# Side-chain substitutions in a minibinder for a But2 C-terminal domain protein

Binding a surface built largely of β-strands poses a chemical problem. Nonpolar side chains lie among charged groups and backbone amides, so a partner must bury the former without stripping the latter of water and leaving them unpaired. Here the target is the ubiquitin 3 binding protein But2 C-terminal domain-containing protein from Herpotrichiellaceae, and the partner is a 70-residue minibinder. All structures and outcomes below are computational predictions, and none has been measured experimentally.

Target sequence: MDFIYILLGFFISSVLAQRYIPPKLGADDTGDITKPGPCPAYLPPFPDFEFAHLAIPVSQNKPDTAYPNTLTPYVTPLDVSMIFNFDIPRSRKGQLCVLEFFFPSQSQLSTSNFEFTGAFGEYTFSLSVWGGGAKEGNTTYHNQPLQSNPHSFPRIIHINPGHAWALGSTICAPGRFAVTMSSSNSSLRWFQDWNQCPIGLFITYDPEIP

Starting binder sequence: MSEFVEVTIKGRTYRAQLLDELGMVVLEEVDSPEGRAFLRRAHRVFREKKRAGRPFTPEDLRAVLEEVFG

Predicted complex (target, then binder):
Amino acid sequence: MDFIYILLGFFISSVLAQRYIPPKLGADDTGDITKPGPCPAYLPPFPDFEFAHLAIPVSQNKPDTAYPNTLTPYVTPLDVSMIFNFDIPRSRKGQLCVLEFFFPSQSQLSTSNFEFTGAFGEYTFSLSVWGGGAKEGNTTYHNQPLQSNPHSFPRIIHINPGHAWALGSTICAPGRFAVTMSSSNSSLRWFQDWNQCPIGLFITYDPEIP
Amino acid sequence: MSEFVEVTIKGRTYRAQLLDELGMVVLEEVDSPEGRAFLRRAHRVFREKKRAGRPFTPEDLRAVLEEVFG
């Protein structure tokens, strides 16, 4: 049963957003198959969140190669980093923008999956925020914005499946910015999705408080 | 400012940092519901300080950690 659902979920995820995977049924389930299983957390209702409009890998080992956008972001130790472009609309100016990483466990996912390994039992990632963004077909490891890190995000020191992580926040400024995700010791690959449990990197907008 | 602020509450250590040039507050290893509550409160205090013409300091950030997680 799980194998069939995993395969269907895997294929369905490639069609984006419009596919449904039946919820798993427990022994004492009421038979309500429209009710999704529990997720570690949920996005606020649309339109109070933002996803990356572009996700571009860059490779230290292939430093002049420009890669296209991917729906399966991946980070590898000391080689592949991911650059995520976020576009903040003018209507959000002055609101709170929260950067979050949603990381459900494999058993919580039905429309996505991930591969997650760490060298020597360490599962750490670094984030770097910068103004502007990657350009599909142009951005490479060599021509990405300066690597000086005048502003470090908190490192994701211990990310674990089954959690959603609030990484940081700022007052929303309209325009484009990018987040680069890298690691010296860990690999992570996932299908960026929110059809069921959200997985991956998002901006959530906090409701205005008078 | 690049210095982390640390508070230990009920045996758990919380770390936060103000990135002043970006106007960002960063938080380490906190689940999203609690993390969002802290971030919302921190930015409210930051805004109140700015309106009053006063700086948002590491001591202010520590006080917010204690308020939210204490």

Initially, the binder's third strand pairs with the target backbone at Leu167 and Ser169, while its first helix lies across the adjoining surface. Substitutions always refer to the binder. Each design is compared with the parent sequence, the best found up to that point.

## Glu29Leu

Glu29Leu is expected to reduce affinity, so the parent sequence stays. The loop glutamate hydrogen-bonds to target His158, whereas leucine rests against target Trp165. Binder Ser32 also loses a hydrogen bond to the backbone of target Ala164. The new nonpolar contact apparently does not repay these polar losses.

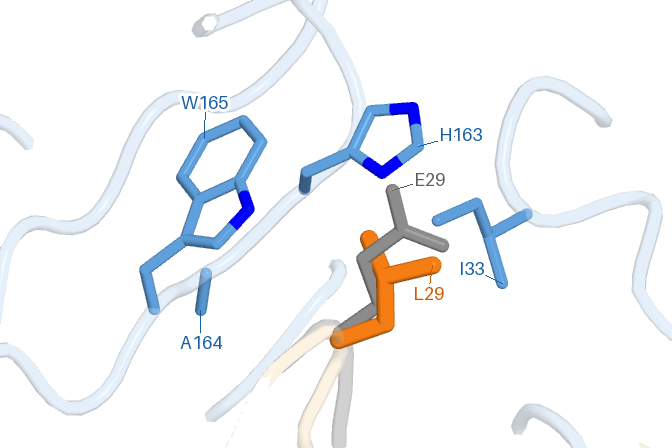
Glu29Leu near target His163, Ala164 and Trp165, with the old binder overlaid on the new pose, the old side chain gray, the new one orange and target residues blue. Throughout, dashed lines are the polar contacts of just the one model drawn; some don't hold up in repeat predictions, and the text doesn't count them.

## Val25Met

Val25Met is predicted to be neutral and is not adopted. Both residues make the same strand-pairing hydrogen bond with target Ser169, and binder Met24 picks up a contact with target Leu127. Because position 25 meets the target through its main chain, its side chain probably matters little.

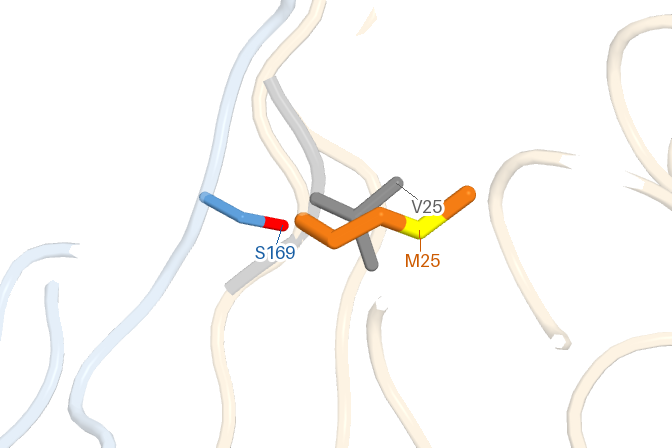
Val25Met beside target Ser169.

## Arg47Asn

With Arg47Asn, the modelled interaction gets stronger, and this design becomes the parent sequence. The arginine, in the first helix, only grazes target Gly94 and Ile171. Asparagine lies against the target's terminal Pro210 and hydrogen-bonds to its backbone, while binder Arg44 also gains contact with that proline. A short amide seems better matched to this nearby partner than a long, flexible cation.

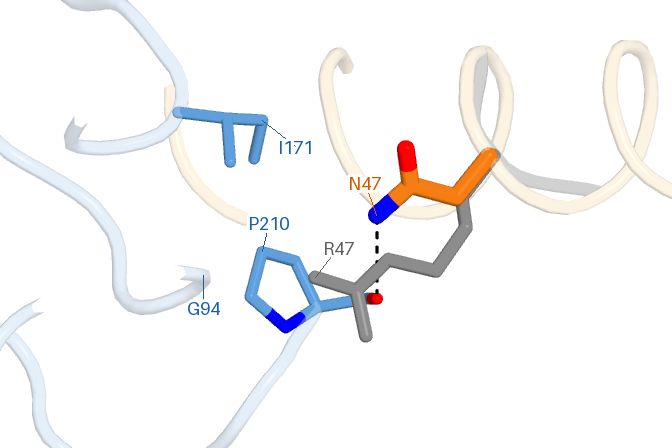
Arg47Asn with target Gly94, Ile171 and Pro210.

## Glu21Lys + Leu39Met + Asn47Gly

The combination Glu21Lys + Leu39Met + Asn47Gly is predicted to be strongly deleterious and is discarded. Lysine in the loop loses the glutamate's hydrogen bond to target His151, glycine gives up the hold on target Pro210, and the binder shifts. Methionine keeps the leucine's contacts with target Ala166, Gly168 and Ser169. The losses at positions 21 and 47 are the likelier causes, but the effects cannot be separated.

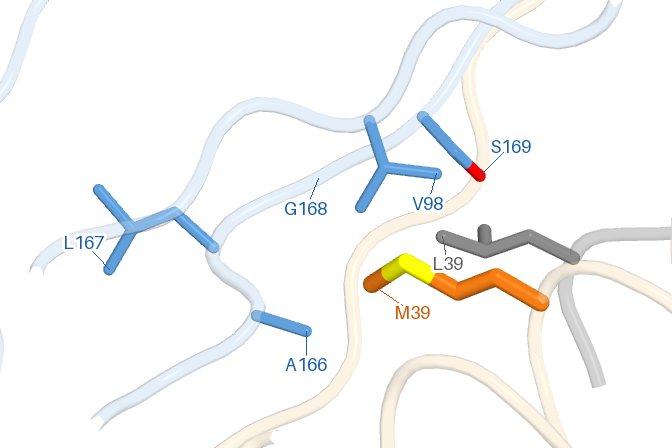
Leu39Met among target Val98, Ala166, Gly168 and Ser169.

## Leu27Phe

Leu27Phe makes the binder much less likely to bind, by the model. Leu27 pairs with the backbone of target Leu167, but phenylalanine keeps no stable contact. The binder moves, and its Glu21 and Met24 part from target His151 and Val129, respectively. Side-chain bulk can evidently disturb even a main-chain bond, perhaps by changing how the strand sits. Leucine is kept.

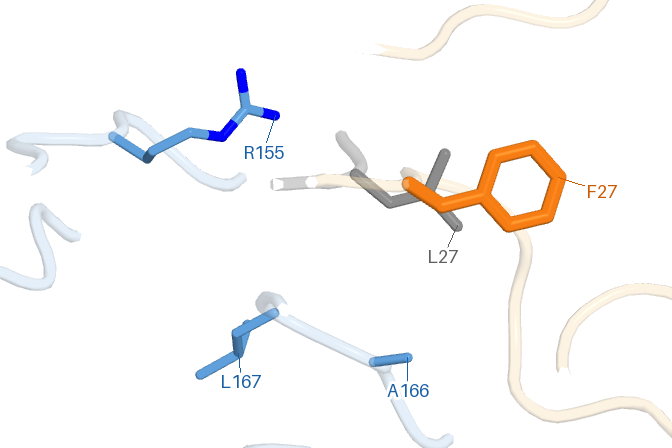
Leu27Phe near target Arg155, Ala166 and Leu167.

## His43Leu

His43Leu is predicted to be severely damaging and is set aside. From the first helix, histidine touches target Leu96, Thr170, Ile171 and Pro210 and hydrogen-bonds to target Ser169, including its backbone. Leucine offers nonpolar surface but no side-chain donor or acceptor, which may explain why the model finds no reliable binding arrangement.

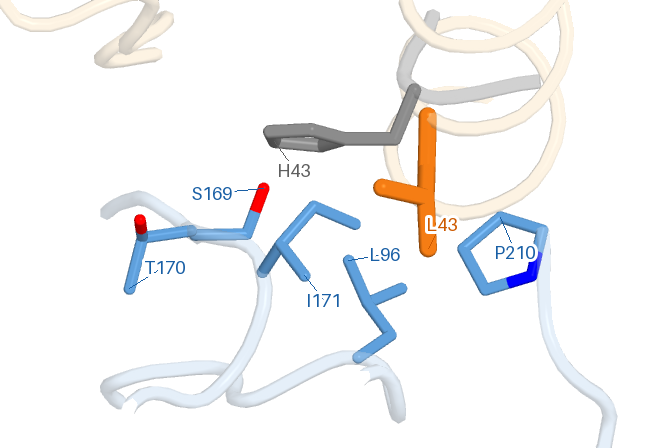
His43Leu, overlaid on the parent's pose, with target Leu96, Ser169, Thr170 and Ile171.

## Leu19Phe + Glu21Phe + Arg51Asn

Together, Leu19Phe + Glu21Phe + Arg51Asn are expected to reduce affinity sharply, leaving the parent sequence in place. In the parent, Leu19 on the second strand meets target Phe153, Glu21 hydrogen-bonds to target His151, and helical Arg51 only brushes target Pro210. The variant cannot be placed with confidence. The added rings might crowd this region, although no single substitution can be blamed.

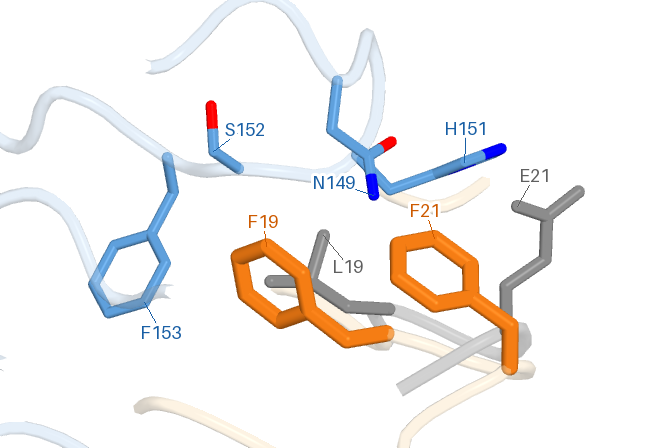
Leu19Phe and Glu21Phe, overlaid on the parent's pose, near target His151 and Phe153.

## His43Phe

For His43Phe, the modelled interaction gets far weaker, and histidine is retained. Phenylalanine preserves a flat ring but lacks the nitrogens that bond to target Ser169, and no dependable complex emerges. Aromatic character alone therefore appears insufficient.

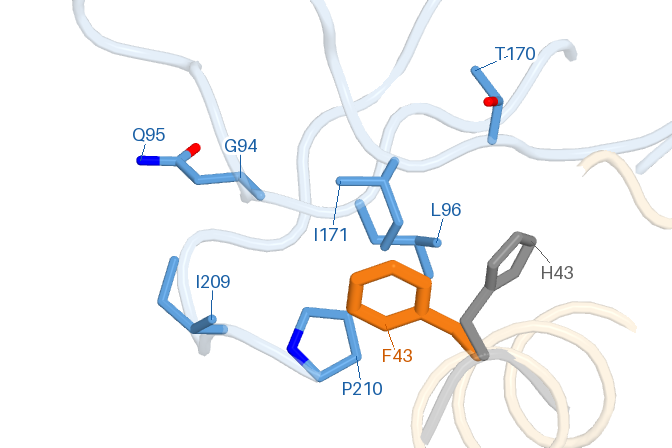
His43Phe, overlaid on the parent's pose, with target Leu96, Thr170, Ile171 and Pro210.

## Glu29Leu + His43Tyr

Pairing Glu29Leu with His43Tyr is predicted to be highly deleterious, and neither is kept. The side chains that bond to target His158 and Ser169 are both replaced, and the binder's placement becomes uncertain. Tyrosine can hydrogen-bond, but its hydroxyl reaches well beyond histidine's nitrogens. Glu29Leu alone carries a smaller predicted penalty, in an earlier parent, so tyrosine probably adds to the damage.

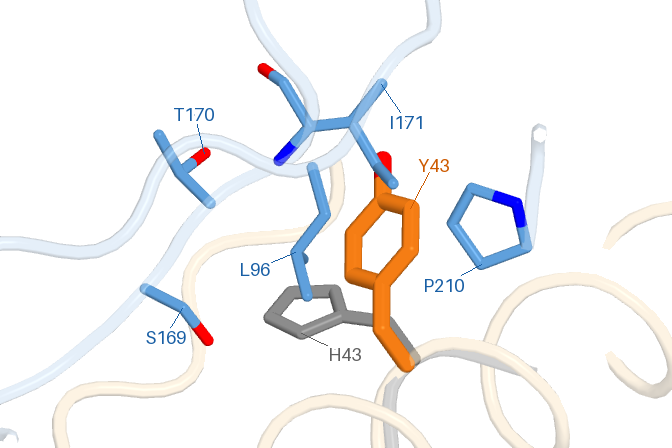
His43Tyr, overlaid on the parent's pose, with target Leu96, Ser169 and Ile171.

## Arg36Leu

Arg36Leu is expected to reduce affinity greatly and is dropped. This helical arginine forms a salt bridge with target Glu100 and a hydrogen bond to the backbone of target Tyr42. Leucine can do neither, and the model yields no convincing complex. Covering an acid without a compensating charge is a plausible cost.

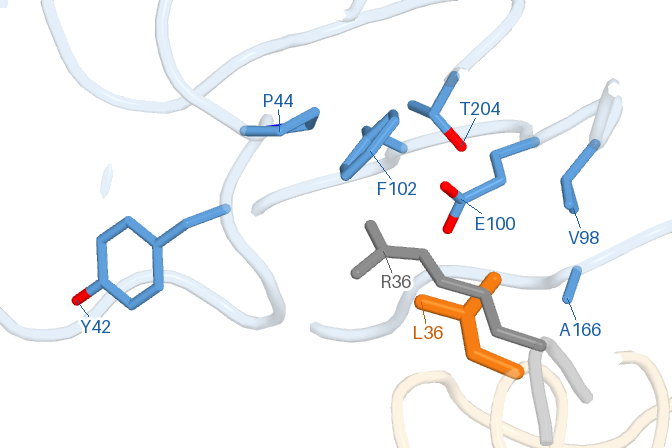
Arg36Leu near target Tyr42, Glu100 and Phe102.

## Glu29Pro

Glu29Pro is predicted to be damaging, so the parent sequence stands. Proline loses the hydrogen bonds to target His158 and makes no lasting contact of its own. Binder Leu27 also unpairs from target Leu167, and binder Glu21 leaves target His151, suggesting that a constrained loop here disturbs the adjoining strand.

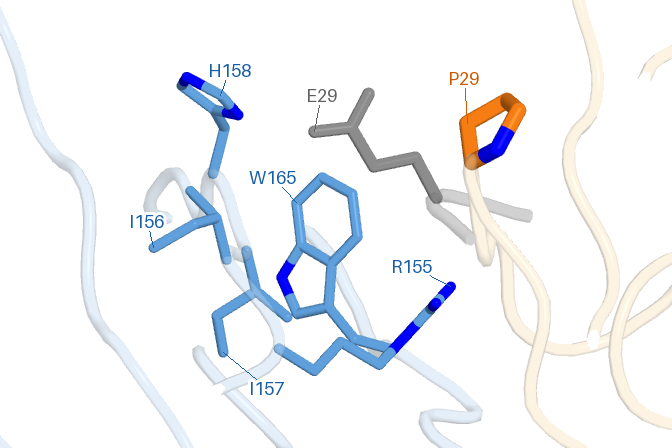
Glu29Pro near target Ile157, His158 and Trp165.

## Leu27Tyr

With Leu27Tyr, the design is less likely to bind, by the model, and is not pursued. Tyrosine loses the backbone bond to target Leu167 and only skims that strand. Binder Glu29 trades its bonds with target His158 for pairing with target Ala166, while binder Asp31 comes near the like-charged target Glu100. As with phenylalanine, a large ring seems to hinder strand pairing.

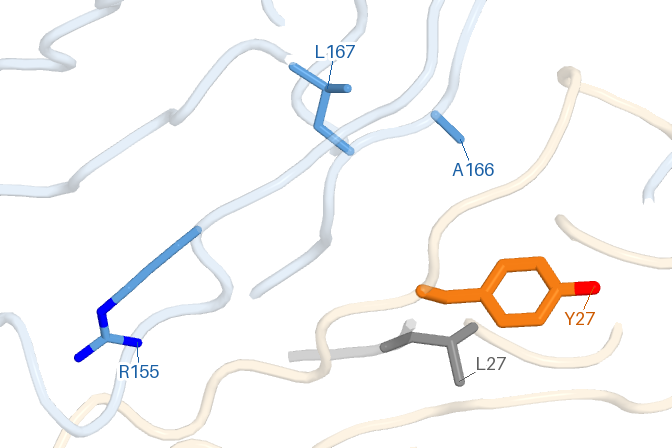
Leu27Tyr near target Arg155, Ala166 and Leu167.

## Glu21His + Glu29Tyr

The modelled interaction gets weaker with Glu21His + Glu29Tyr, and both glutamates are retained. Histidine loses the bond to target His151 and scarcely reaches target Pro150. Tyrosine lies against target Ile157 and His158 without the former hydrogen bonds, and binder His43 loses its bond to the backbone of target Ser169. Added packing seems not to offset these losses, though each substitution's share is unknown.

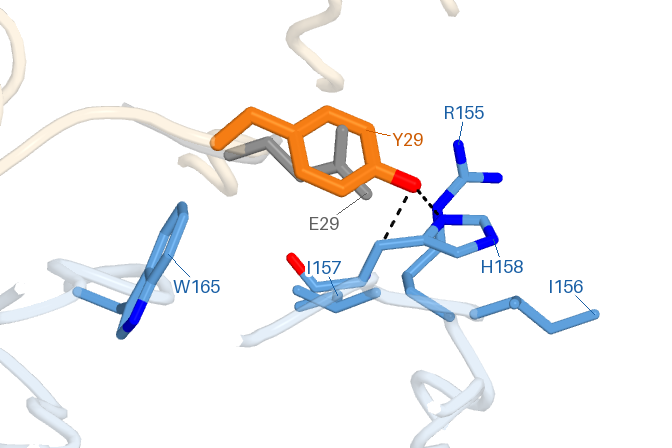
Glu29Tyr beside target Ile157, His158 and Trp165.

## Ser32Pro + Arg40Gly + Pro58Ala

Ser32Pro + Arg40Gly + Pro58Ala is expected to enhance affinity substantially and becomes the parent sequence. At the start of the first helix, serine hydrogen-bonds to target Glu100, Ala164 and Trp165. Proline instead nestles against these residues and target Ala41 and Phe102. Glycine forfeits the salt bridges to target Asp206 and Glu208, while position 58, in the second helix, has no persistent target contact in either form.

Proline is the most plausible contributor, since it suits a helix start and offers a nonpolar ring to aromatic neighbours, but it is not tried alone. Binder Glu29 also loses its bonds to target His158, so those bonds appear dispensable in this setting.

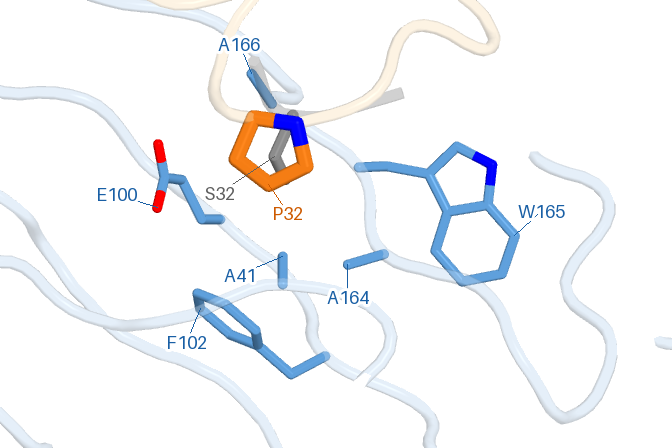
Ser32Pro among target Ala41, Glu100, Phe102, Ala164 and Trp165.

## Leu22Ile + Gly40Arg

Leu22Ile + Gly40Arg is predicted to be beneficial and is carried forward. The loop leucine makes only glancing contact with target His151 and Thr170, whereas isoleucine packs against target Val129 and Phe153. Restoring arginine recovers the salt bridge to target Asp206. Binder Glu21 and Met24 also gain contacts with target Phe153 and Gly168, respectively. Nonpolar burial and charge pairing may both contribute.

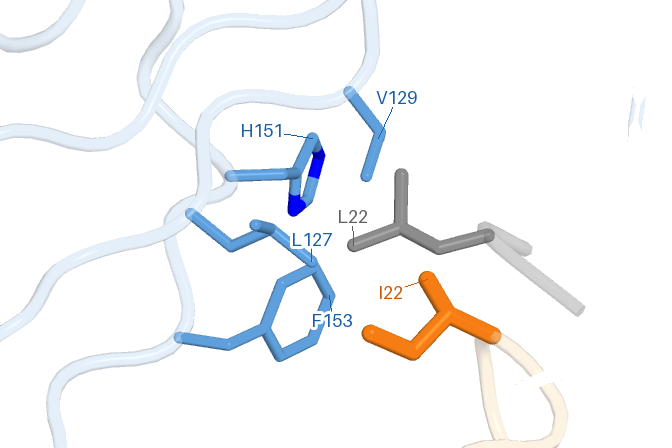
Leu22Ile with target Leu127, Val129, His151 and Phe153.

## Gln17Tyr + Met24Ser + Val26Tyr

Gln17Tyr + Met24Ser + Val26Tyr is predicted to be very damaging and is not adopted. In the parent's pairing strand, Met24 covers target Gly168 and Thr170, and Val26 leans on target Arg155. Gln17 makes no sustained contact. The variant has no trustworthy bound position, possibly because serine removes packing while tyrosine crowds the strand, but the individual effects are unresolved.

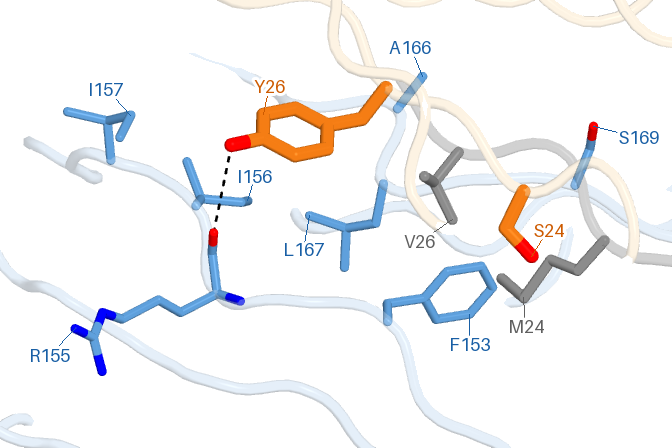
Met24Ser and Val26Tyr near target Phe153, Arg155, Leu167 and Ser169.

## The best design

The best design carries Leu22Ile + Ser32Pro + Arg47Asn + Pro58Ala, with Arg40 restored. It is far more likely to bind than the starting sequence, by the model, and its interface is predicted with confidence.

Final binder sequence: MSEFVEVTIKGRTYRAQLLDEIGMVVLEEVDPPEGRAFLRRAHRVFNEKKRAGRPFTAEDLRAVLEEVFG

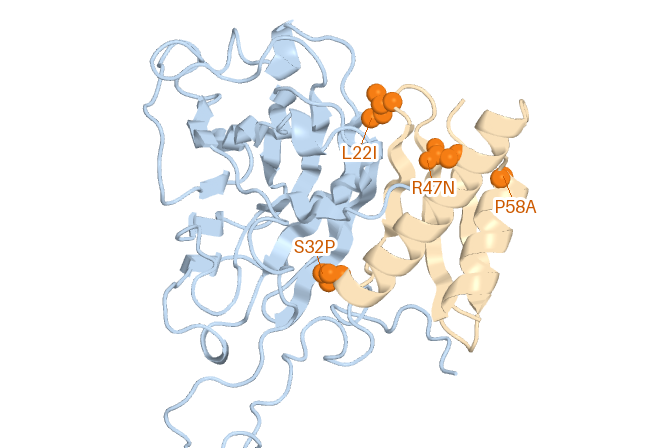
The final complex, with the target pale blue, the binder pale orange and side chains that differ from the start shown as orange spheres.

## What the target wants from a binder

The predictions favor backbone pairing of binder Val25, Leu27 and Val30 with target Ser169, Leu167 and Ala166. Across the adjoining surface, they favor binder His43, whose small polar ring both packs and bonds to target Ser169, and binder Arg36 opposite target Glu100. Binder Arg40 and Arg44 complement target Asp206 and Glu208, and a short amide at position 47 suits target Pro210.

Compact nonpolar residues appear to suit the flanks, with binder Pro32 against target Phe102 and Trp165 and binder Ile22 against target Val129 and Phe153, although both arrive alongside other substitutions. Glutamate remains preferred at binder position 29, for reasons its contacts do not fully explain.

The predictions argue against aromatic rings at binder position 27, leucine or larger rings in place of His43, and loss of the charge at position 36. Here, added hydrophobic bulk is generally disfavored when it displaces strand pairing or a well-placed polar group.